# Reading an antibody interface on TsaE, one change at a time

The target is TsaE, the ATPase subunit of a bacterial tRNA-modifying complex, here from Cytophagales. The binder is an antibody Fv with a heavy chain (HC) and a light chain (LC), each numbered sequentially from its first residue. No binding measurements are used here: every structure and every effect is a computed prediction.

Target sequence: MEQLQIAGYSLSEIAQVAQKICNFAGEMRIWRFEGEMGAGKTTLIQAVVRALGSSDRVQSPTFGLVNQYQDPHTGEPMYHFDFYRLADEAEAYALGCEEYFDSGAYCFVEWAERIPTLLPAQHLHLRLEILDPEHRTIVVQKYE

Starting HC and LC: VH: DVQLQESGPGLVKPSQSLSLTCSVTGYSSSSIYIINWIRQFPGNKLEWMGYIDYDGYTEYNPSLKNRVSITRDTSKNQFFLKLNSVTAEDTARYYCTRLNEWSEYWGQGTLVTVSA VL: DIVMTQSQKFMSTSVGDRVSITCKASQNVVAQLAWYQQKPGQSPKLLIYSTLLRHTGVPDRFTGSGSGTDFTLTINNMKSEDLADYFCQQLNKVPWTFGAGTKLELK

Modelled complex:
Amino acid sequence: MEQLQIAGYSLSEIAQVAQKICNFAGEMRIWRFEGEMGAGKTTLIQAVVRALGSSDRVQSPTFGLVNQYQDPHTGEPMYHFDFYRLADEAEAYALGCEEYFDSGAYCFVEWAERIPTLLPAQHLHLRLEILDPEHRTIVVQKYE
Amino acid sequence: DVQLQESGPGLVKPSQSLSLTCSVTGYSSSSIYIINWIRQFPGNKLEWMGYIDYDGYTEYNPSLKNRVSITRDTSKNQFFLKLNSVTAEDTARYYCTRLNEWSEYWGQGTLVTVSA
Amino acid sequence: DIVMTQSQKFMSTSVGDRVSITCKASQNVVAQLAWYQQKPGQSPKLLIYSTLLRHTGVPDRFTGSGSGTDFTLTINNMKSEDLADYFCQQLNKVPWTFGAGTKLELK
């Protein structure tokens, strides 16, 4: 199974990191971001959304359980889930998370361990590790 | 904790501009945020006017017909609302709010009356 | 613009009751729905965001539910301090519109 590893990247490099991940991901739409609090998951997701949106600021971040971005060129939605504060997986089910995962849209998921039965088995797994205060390492694998 | 306080003239004449300041104090661990301006009319109707985010990107309510602008001075942690060509229908209580990842803070609001 | 409809302008209730306040969006808002409480002379206070998450310090008798276009704020075991105006707001697409509000009153 192929993987992508990028070691020691900084915030100033995040746009190039995002582009490399997009190229590696191919047609995969469900992306699981794994890492400690403060590892830079949200910041990387926004860089990925910008890379997929092609040029302009896509949307300012909103906050909470589910965020939606739109590509201003194509109009296609992209969804960002943050399950950190989710008390019960049943809440994600009641919100209709499966519908979004099945929609064909990009779904960027933080804290997917809070939804162990709802996350599709086929997904891109991005594991972020803190190397030092200014640098991160990421390993990207395709799960099938 | 974060605190917000709105300030500015309480009385503005028709056809002039309304200018308000939102002063933000206190500590937040989040560097990602949105500052909204929201007004509440007599009769309690709430209207979102626009936001400015941590990068300086703005969005405005189209109903304000390009009369509104939101700016900032990040060195003073201040955010500004300007509303041009006001009429009596712009009489409202004006709030600024700060939204970060898990928290939303409101100022107490400032009443602005538009009257000759 | 996304129209947020709170069909009941007033609701009469009693202390101890279970109260449900509804809000309907004119289109899917992708769970980006907040509920606010406002008491006389005060700023609105965020109760619920993302349809179901309680804001810090909000008692657990307040719960949010719904999906798509239909949303509910439920107050279990209503208390006298819960008498207020309640507003929904969608945060899916600008302008981030509010409902007209529901005023909760004693019978």
């Amino acid at each position: 199974m192929e993987q992508l590893q990028i070691a020691g990247y900084s915030l100033s490099e995040i746009a190039q990191v995002a582009q490399k991940i997009c190229n590696f991901a191919g047609e995969m739409r469900i992306w699981r971001f794994e890492g400690e609090m403060g590892a830079g998951k949200t910041t990387l997701i926004q860089a990925v959304v910008r890379a997929l949106g092609s040029s302009d600021r896509v949307q300012s971040p909103t906050f909470g359980l589910v965020n939606q971005y739109q590509d201003p060129h194509t109009g296609e939605p992209m969804y960002h889930f943050d399950f950190y504060r989710l008390a019960d997986e049943a809440e994600a089910y009641a919100l209709g998370c499966e519908e979004y995962f099945d929609s064909g849209a990009y779904c960027f998921v933080e804290w997917a361990e809070r939804i162990p039965t709802l996350l599709p088995a086929q997904h891109l797994h991005l594991r972020l590790e803190i190397l030092d205060p200014e640098h991160r390492t990421i390993v990207v694998q395709k799960y099938e | 904790d974060v605190q917000l306080q709105e300030s500015g003239p309480g009385l503005v004449k028709p056809s002039q501009s309304l200018s308000l300041t939102c002063s933000v104090t206190g500590y937040s661990s989040s560097s990602i945020y949105i500052i909204n301006w929201i007004r509440q009319f007599p009769g309690n109707k709430l209207e979102w006017m626009g936001y400015i985010d941590y990068d300086g990107y703005t969005e405005y309510n189209p109903s304000l017909k390009n009369r509104v602008s939101i700016t900032r001075d990040t060195s003073k942690n201040q955010f500004f609302l300007k509303l041009n060509s006001v009429t009596a229908e712009d009489t409202a209580r004006y709030y600024c709010t700060r939204l970060n990842e898990w928290s939303e803070y409101w100022g107490q609001g400032t009443l602005v009356t538009v009257s000759a | 613009d996304i129209v947020m409809t709170q069909s009941q302008k007033f609701m009469s209730t009693s202390v101890g009751d279970r109260v449900s306040i509804t809000c309907k969006a004119s289109q899917n808002v992708v769970a980006q729905l907040a509920w606010y409480q406002q008491k006389p002379g005060q700023s609105p206070k965020l109760l619920i965001y993302s349809t179901l998450l309680r804001h810090t310090g909000v008692p657990d008798r307040f719960t949010g539910s719904g999906s798509g276009t239909d949303f509910t704020l439920t107050i279990n075991n209503m208390k006298s301090e819960d008498l207020a105006d309640y507003f929904c707001q969608q945060l899916n697409k600008v302008p981030w519109t509010f409902g007209a509000g529901t005023k909760l009153e004693l019978k």

How does the starting design sit? In the model, it covers the target's R57 to R85 stretch and the helices carrying E91, L95 and Y100. HC I32, I34 and L99 rest on target F63, while HC D53 and D55 form salt bridges with target R57. HC W102 lies across target G64, D82, Y84 and R85. On the other side, LC Q32 and S50 hydrogen-bond to the target backbone at V66 and L65, and LC L52 sits among target L65, E91 and L95. This design is the first parent sequence. Whenever a mutant is predicted to bind better, it becomes the new parent.

## 1. LC N28->S

Problem: LC N28, in CDR-L1, only just reaches target Y100 in the parent sequence. Is binding to the target worse or better with N28->S?

Solution: Worse; predicted binding falls by a large margin, and the parent sequence stays. The model finds no reliable placement for S28. Serine is polar too, but smaller and without the amide group. So slight a contact does not explain so large a loss.

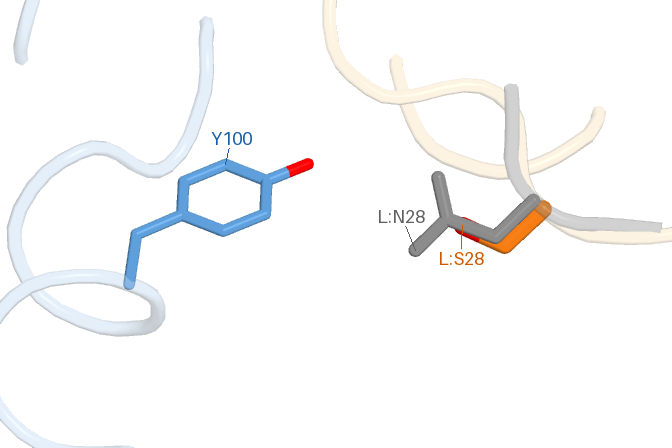
LC N28->S near target Y100, laid onto the earlier design's pose, with the old side chain gray, the new one orange and target residues blue. These views use one predicted model apiece and draw its polar contacts as dashes; a bond that most other predictions lack is treated as absent in the text.

## 2. LC V30->I

Problem: LC V30, also in CDR-L1, packs against target Y79 and Y100. How would V30->I change the interaction with the target?

Solution: It would weaken it, by prediction, and the parent sequence is kept. I30 has no dependable position in the model. Isoleucine is just as nonpolar but slightly larger, so the space beside the two tyrosines may be tight.

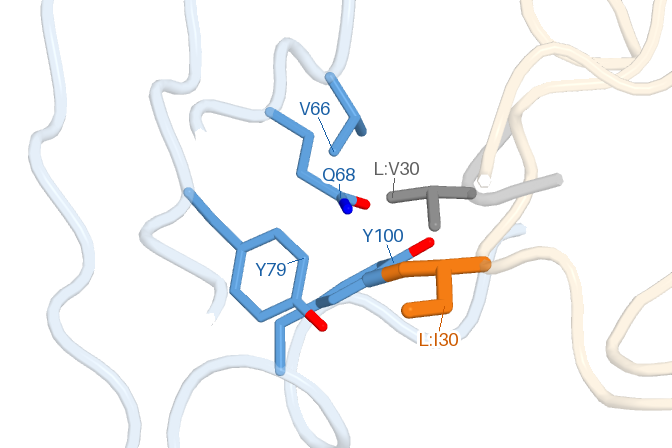
LC V30->I, with target V66, Q68, Y79 and Y100.

## 3. LC L52->Y

Problem: LC L52, in CDR-L2, nestles among target L65, E91 and L95. Say we engineer L52->Y into the binder. Gain, loss, or no real change in binding?

Solution: Loss, and a large one as predicted; the parent sequence stands. No contact of Y52 can be read with confidence. Tyrosine is bulkier and more polar than leucine, which probably suits a site lined by two target leucines less well.

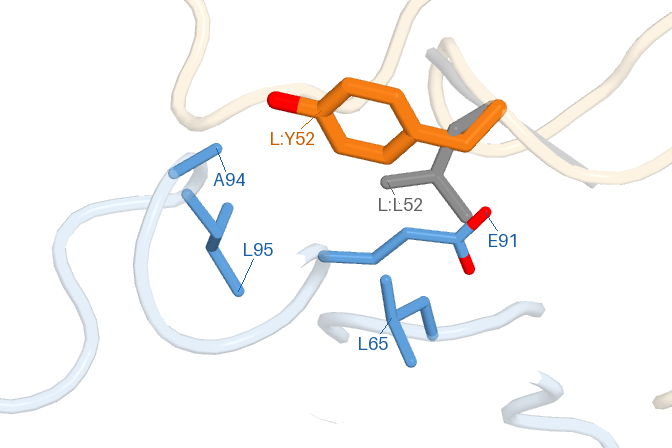
LC L52->Y, with target L65, E91, A94 and L95.

## 4. HC L99->F with LC S50->P

Problem: HC L99, in CDR-H3, rests on target F63. LC S50, in CDR-L2, touches target L65 and hydrogen-bonds to its backbone. Should I prioritize L99->F plus S50->P when choosing which binders to make?

Solution: No, deprioritize the pair; predicted binding falls steeply, and the parent sequence remains. Neither new residue is placed reliably. Proline's side chain cannot form the hydrogen bond that serine's does, a likely part of the loss, but the two changes are not separated here.

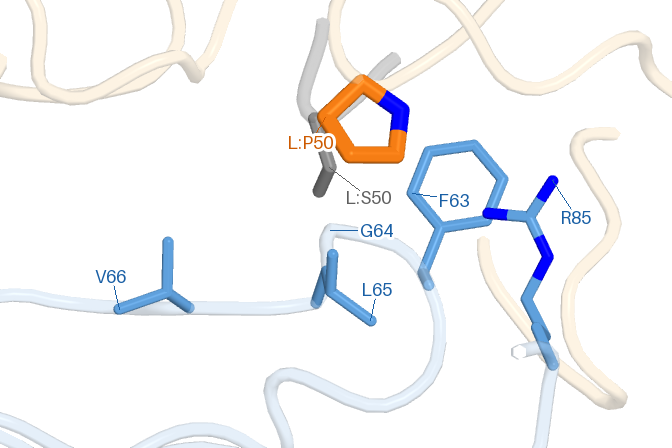
LC S50->P, with target F63, G64, L65, V66 and R85.

## 5. HC Y51->I with HC D55->I

Problem: Both residues are in CDR-H2. HC Y51 grazes target S60, and HC D55 forms a salt bridge with target R57. Answer with up, down, or flat: how does the Y51->I, D55->I mutant affect binding?

Solution: Down, far down in the prediction, so the parent sequence is unchanged. The model cannot settle either isoleucine. An uncharged side chain cannot pair with R57, which plausibly hurts, though the share owed to Y51->I is unknown.

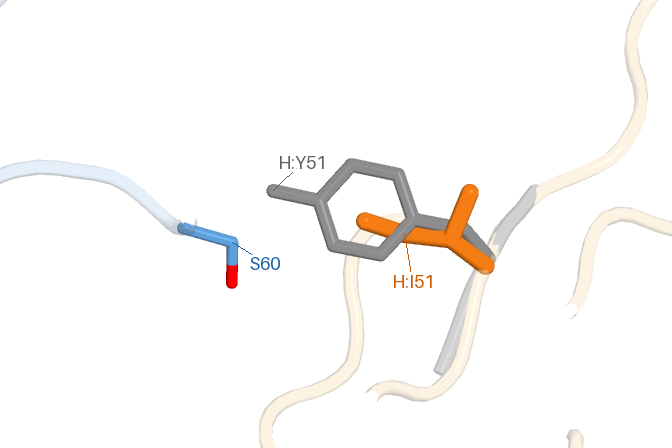
HC Y51->I beside target S60, laid onto the earlier design's pose.

## 6. HC I34->P with HC L99->F

Problem: HC I34, in CDR-H1, and HC L99, in CDR-H3, both pack on target F63. Is binding to the target worse or better with I34->P and L99->F together?

Solution: Worse, by a wide predicted margin; the parent sequence holds. Neither P34 nor F99 gets a trustworthy pose. Proline is more rigid than isoleucine and may disturb the loop. L99->F has now appeared in two poor pairs, but never alone, so its own effect stays open.

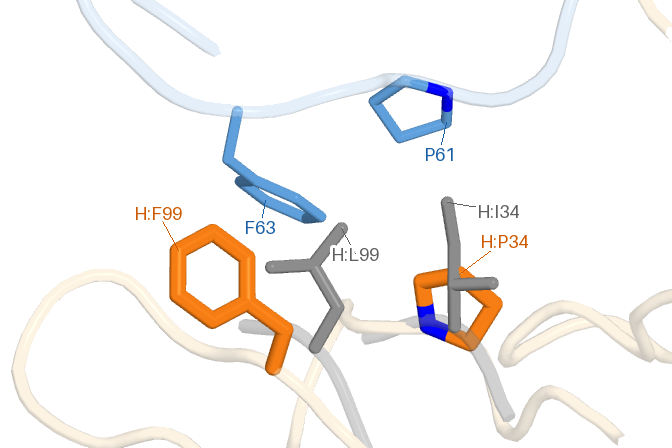
HC L99->F and I34->P, with target P61 and F63, laid onto the earlier design's pose.

## 7. LC N28->I

Problem: LC N28 returns, with its faint contact to target Y100. This time the replacement is nonpolar. How would N28->I change the interaction with the target?

Solution: It would weaken it greatly, according to the prediction, and the parent sequence is retained. I28 has no clear placement. Serine and isoleucine differ in polarity, yet both lack asparagine's amide group, so that group may matter more than the weak contact suggests.

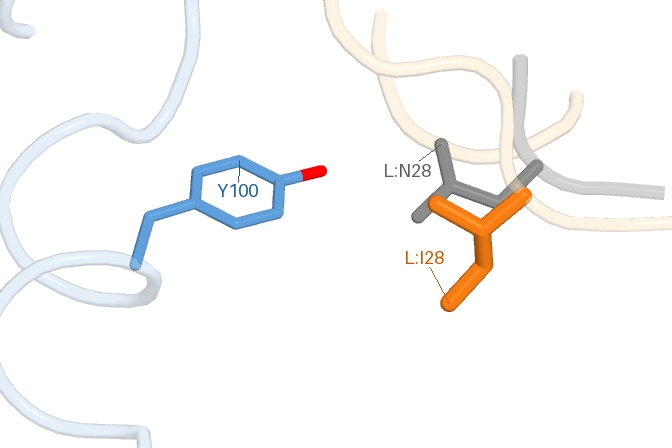
LC N28->I, with target Y100.

## 8. HC L99->M

Problem: HC L99, in CDR-H3, packs on target F63. Say we engineer L99->M, by itself, into the binder. Gain, loss, or no real change in binding?

Solution: Gain, as predicted, and this mutant becomes the parent sequence. M99 still packs on F63. Nearby, HC I34 now touches target S60, HC Y51 hydrogen-bonds to the S60 backbone, and LC L91 reaches target T62. Methionine stays nonpolar but is more flexible than leucine, which may let the neighbors settle closer.

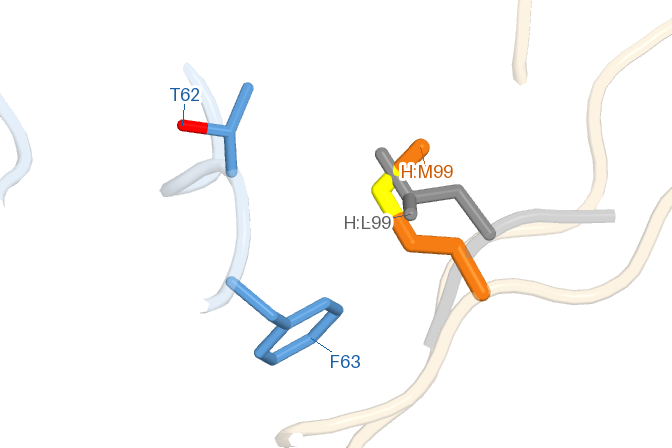
HC L99->M, with target T62 and F63.

## 9. HC Y51->F

Problem: In the new parent sequence, HC Y51, in CDR-H2, packs on target S60 and hydrogen-bonds to its backbone. Should I prioritize Y51->F when choosing which binders to make?

Solution: No, deprioritize it; binding is predicted to fall, and the parent sequence stays. F51 is not placed with confidence. Phenylalanine keeps the ring but lacks the hydroxyl, so it cannot make tyrosine's hydrogen bond, the probable reason for the loss.

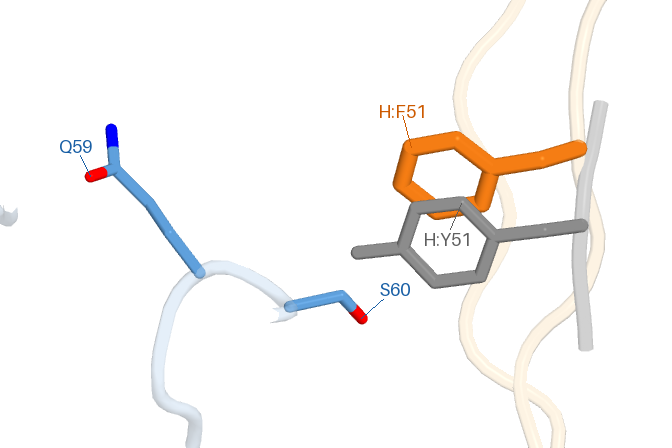
HC Y51->F, with target Q59 and S60.

## 10. LC K93->S with LC W96->H

Problem: Both residues are in CDR-L3. LC K93 scarcely meets target Q70, while LC W96 packs on target T62. Answer with up, down, or flat: how does the K93->S, W96->H mutant affect binding?

Solution: Down, in the prediction; the parent sequence is kept. Neither S93 nor H96 holds a steady target contact. HC Y51 and D53 also lose their hydrogen bonds to target S60, and new contacts such as LC V30 on target V66 do not make up for it. Histidine is smaller and more polar than tryptophan, which may leave T62 poorly covered, but the pair is not separated.

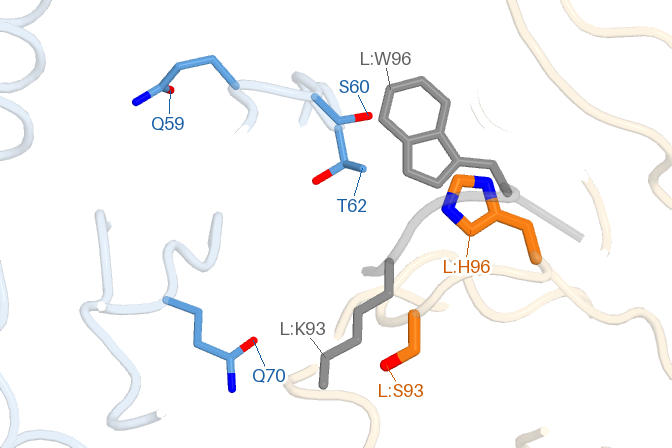
LC W96->H and K93->S, with target Q59, S60, T62 and Q70.

## 11. HC I32->V

Problem: HC I32, in CDR-H1, packs on target T42 and F63 in the parent sequence. Is binding to the target worse or better with I32->V?

Solution: Worse, as modelled, so the parent sequence does not change. V32 keeps no steady contact. Elsewhere, HC D53 no longer packs on target S60, HC W102 leaves target G64, and LC Y49 loses its hydrogen bond to target R85. Valine is smaller than isoleucine and probably falls short of the surface.

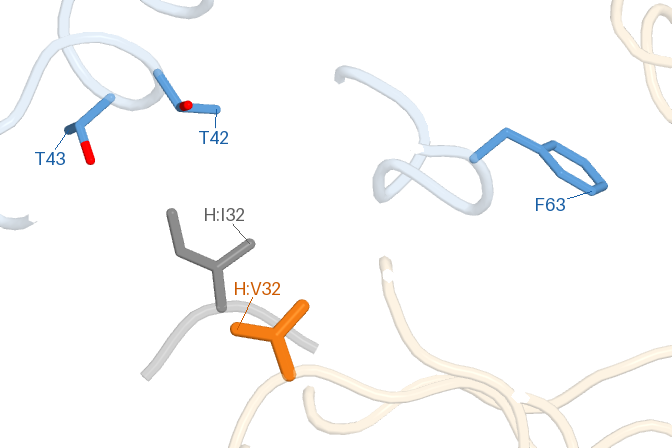
HC I32->V, with target T42, T43 and F63.

## 12. HC Y33->F with LC Y49->L

Problem: HC Y33, in CDR-H1, hardly touches target F63. LC Y49, a framework residue, packs on target G64 and hydrogen-bonds to target R85. How would Y33->F and Y49->L together change the interaction with the target?

Solution: It would strengthen it, with a large predicted gain, and this mutant is the new parent sequence. L49 gives up the R85 bond and packs on F63, where LC L91 joins it. HC I34 moves from S60 and F63 to target P61, HC W102 adds target L65, and HC I32 loses F63. F33 has no steady contact. Nonpolar leucine suits aromatic F63, a plausible contribution, but the two changes are never tested apart.

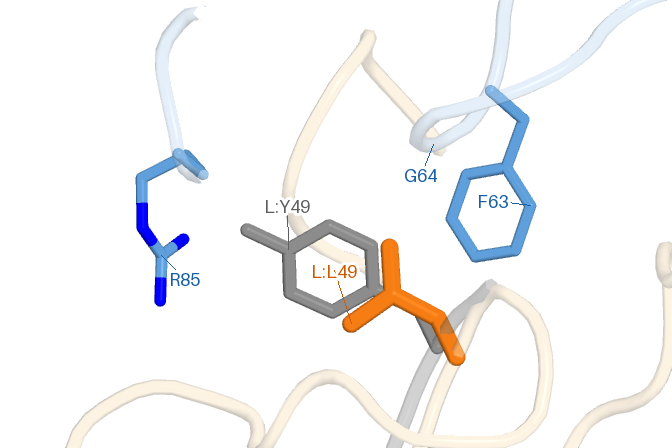
LC Y49->L, with target F63, G64 and R85.

## 13. HC I32->E with HC N100->D

Problem: In the current parent sequence, HC I32, in CDR-H1, has no steady target contact. HC N100, in CDR-H3, brushes target T62 and F63. Say we engineer I32->E and N100->D into the binder. Gain, loss, or no real change in binding?

Solution: Gain, by prediction; the mutant becomes the parent sequence. E32 packs on target P61, D100 touches no more than N100 did, and HC Y54 now packs on target S60 and hydrogen-bonds to it. The added contacts fit the gain, but they do not show what either negative charge contributes.

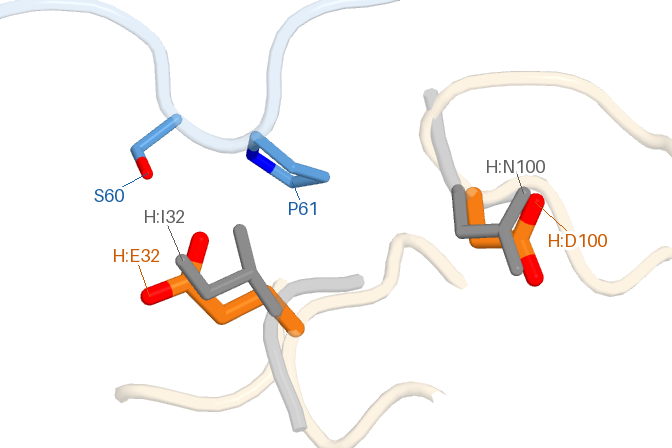
HC I32->E and N100->D, with target S60 and P61.

## 14. HC W102->D with LC L91->S

Problem: HC W102, in CDR-H3, spreads over target G64, L65, D82 and R85. LC L91, in CDR-L3, packs on target F63. Should I prioritize W102->D plus L91->S when choosing which binders to make?

Solution: No, deprioritize the pair; predicted binding drops sharply, and the parent sequence stays. D102 does form a salt bridge with R85, but S91 has no steady contact, and HC E32 and Y54 lose theirs with P61 and S60. One salt bridge seemingly cannot replace the broad nonpolar cover lost with tryptophan and leucine.

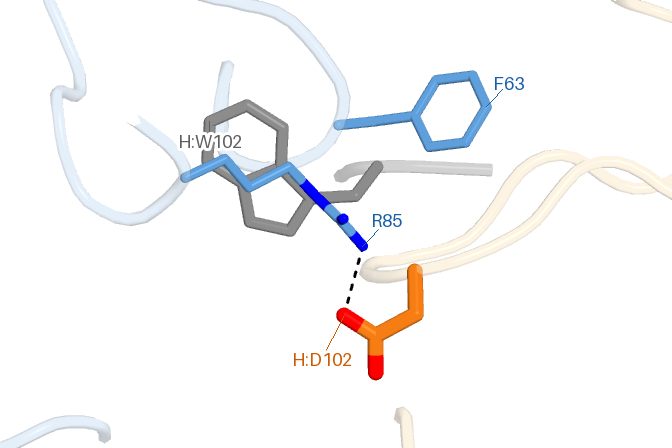
HC W102->D, with target F63 and R85, the old binder laid onto the new pose.

## 15. HC E32->V with LC T51->D

Problem: HC E32, in CDR-H1, packs on target P61, and LC T51, in CDR-L2, packs on target L95. Answer with up, down, or flat: how does the E32->V, T51->D mutant affect binding?

Solution: Down, by a large predicted margin; the parent sequence is retained. The whole pose shifts. V32 has no steady contact, D51 still packs on L95, and HC Y54 lets go of S60 and P61. Valine is too small to replace glutamate's reach, perhaps, while a charge beside nonpolar L95 may also cost something. The pair leaves this unresolved.

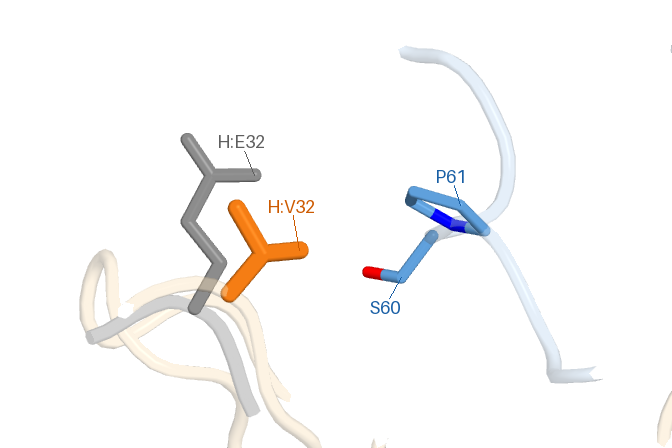
HC E32->V, with target S60 and P61.

## 16. HC Y57->F

Problem: HC Y57, in CDR-H2, packs on target R57. Is binding to the target worse or better with Y57->F?

Solution: Neither; predicted binding is about the same, and the parent sequence stays. F57 packs on R57 just as Y57 does. The aromatic ring seems to be enough here, with little need for the hydroxyl.

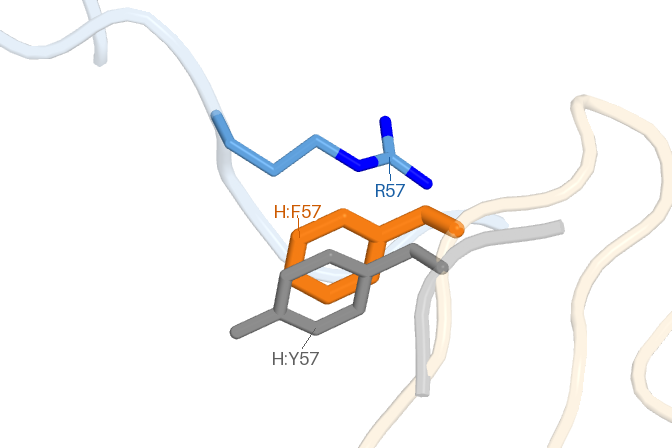
HC Y57->F, with target R57.

## What does this target want from a binder?

The best design is the parent sequence from mutant 13. It carries HC I32->E, Y33->F, L99->M and N100->D with LC Y49->L, and its predicted binding is far better than the start's.

Final HC and LC: VH: DVQLQESGPGLVKPSQSLSLTCSVTGYSSSSEFIINWIRQFPGNKLEWMGYIDYDGYTEYNPSLKNRVSITRDTSKNQFFLKLNSVTAEDTARYYCTRMDEWSEYWGQGTLVTVSA VL: DIVMTQSQKFMSTSVGDRVSITCKASQNVVAQLAWYQQKPGQSPKLLILSTLLRHTGVPDRFTGSGSGTDFTLTINNMKSEDLADYFCQQLNKVPWTFGAGTKLELK

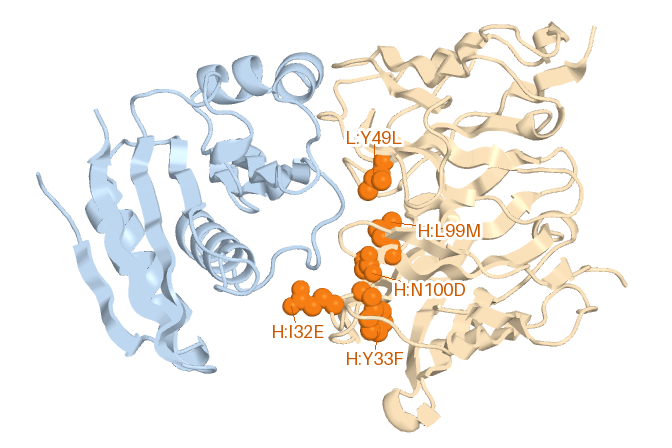
The whole final complex, target pale blue and binder pale orange, with side chains that differ from the start as orange spheres.

The predictions favor nonpolar side chains around target F63: methionine at HC 99, and leucine at LC 49 and 91. Only the methionine is supported by a change made alone. They also favor keeping HC W102 broad and aromatic over G64, L65, D82 and R85, since a salt bridge to R85 does not rescue the mutant that loses it.

Near target R57, S60 and P61, acidic and hydrogen-bonding groups look useful. HC D53 pairs with R57, HC Y54 bonds to S60, and HC Y51 appears to need its hydroxyl. At HC 57 an aromatic ring suffices. At HC 32, glutamate comes with a gain and valine with losses in both backgrounds, though only one of those valine tests stands alone.

On the light chain, the predictions favor leaving N28, V30 and L52 as they are, and probably S50 and W96 too, though those two were changed only in pairs. What to avoid, then, is extra bulk at LC 30 or 52, proline at LC 50 or HC 34, and trading nonpolar cover for charge at HC 102. The advice on proline and on HC 102 comes from paired changes, so it is the less certain part.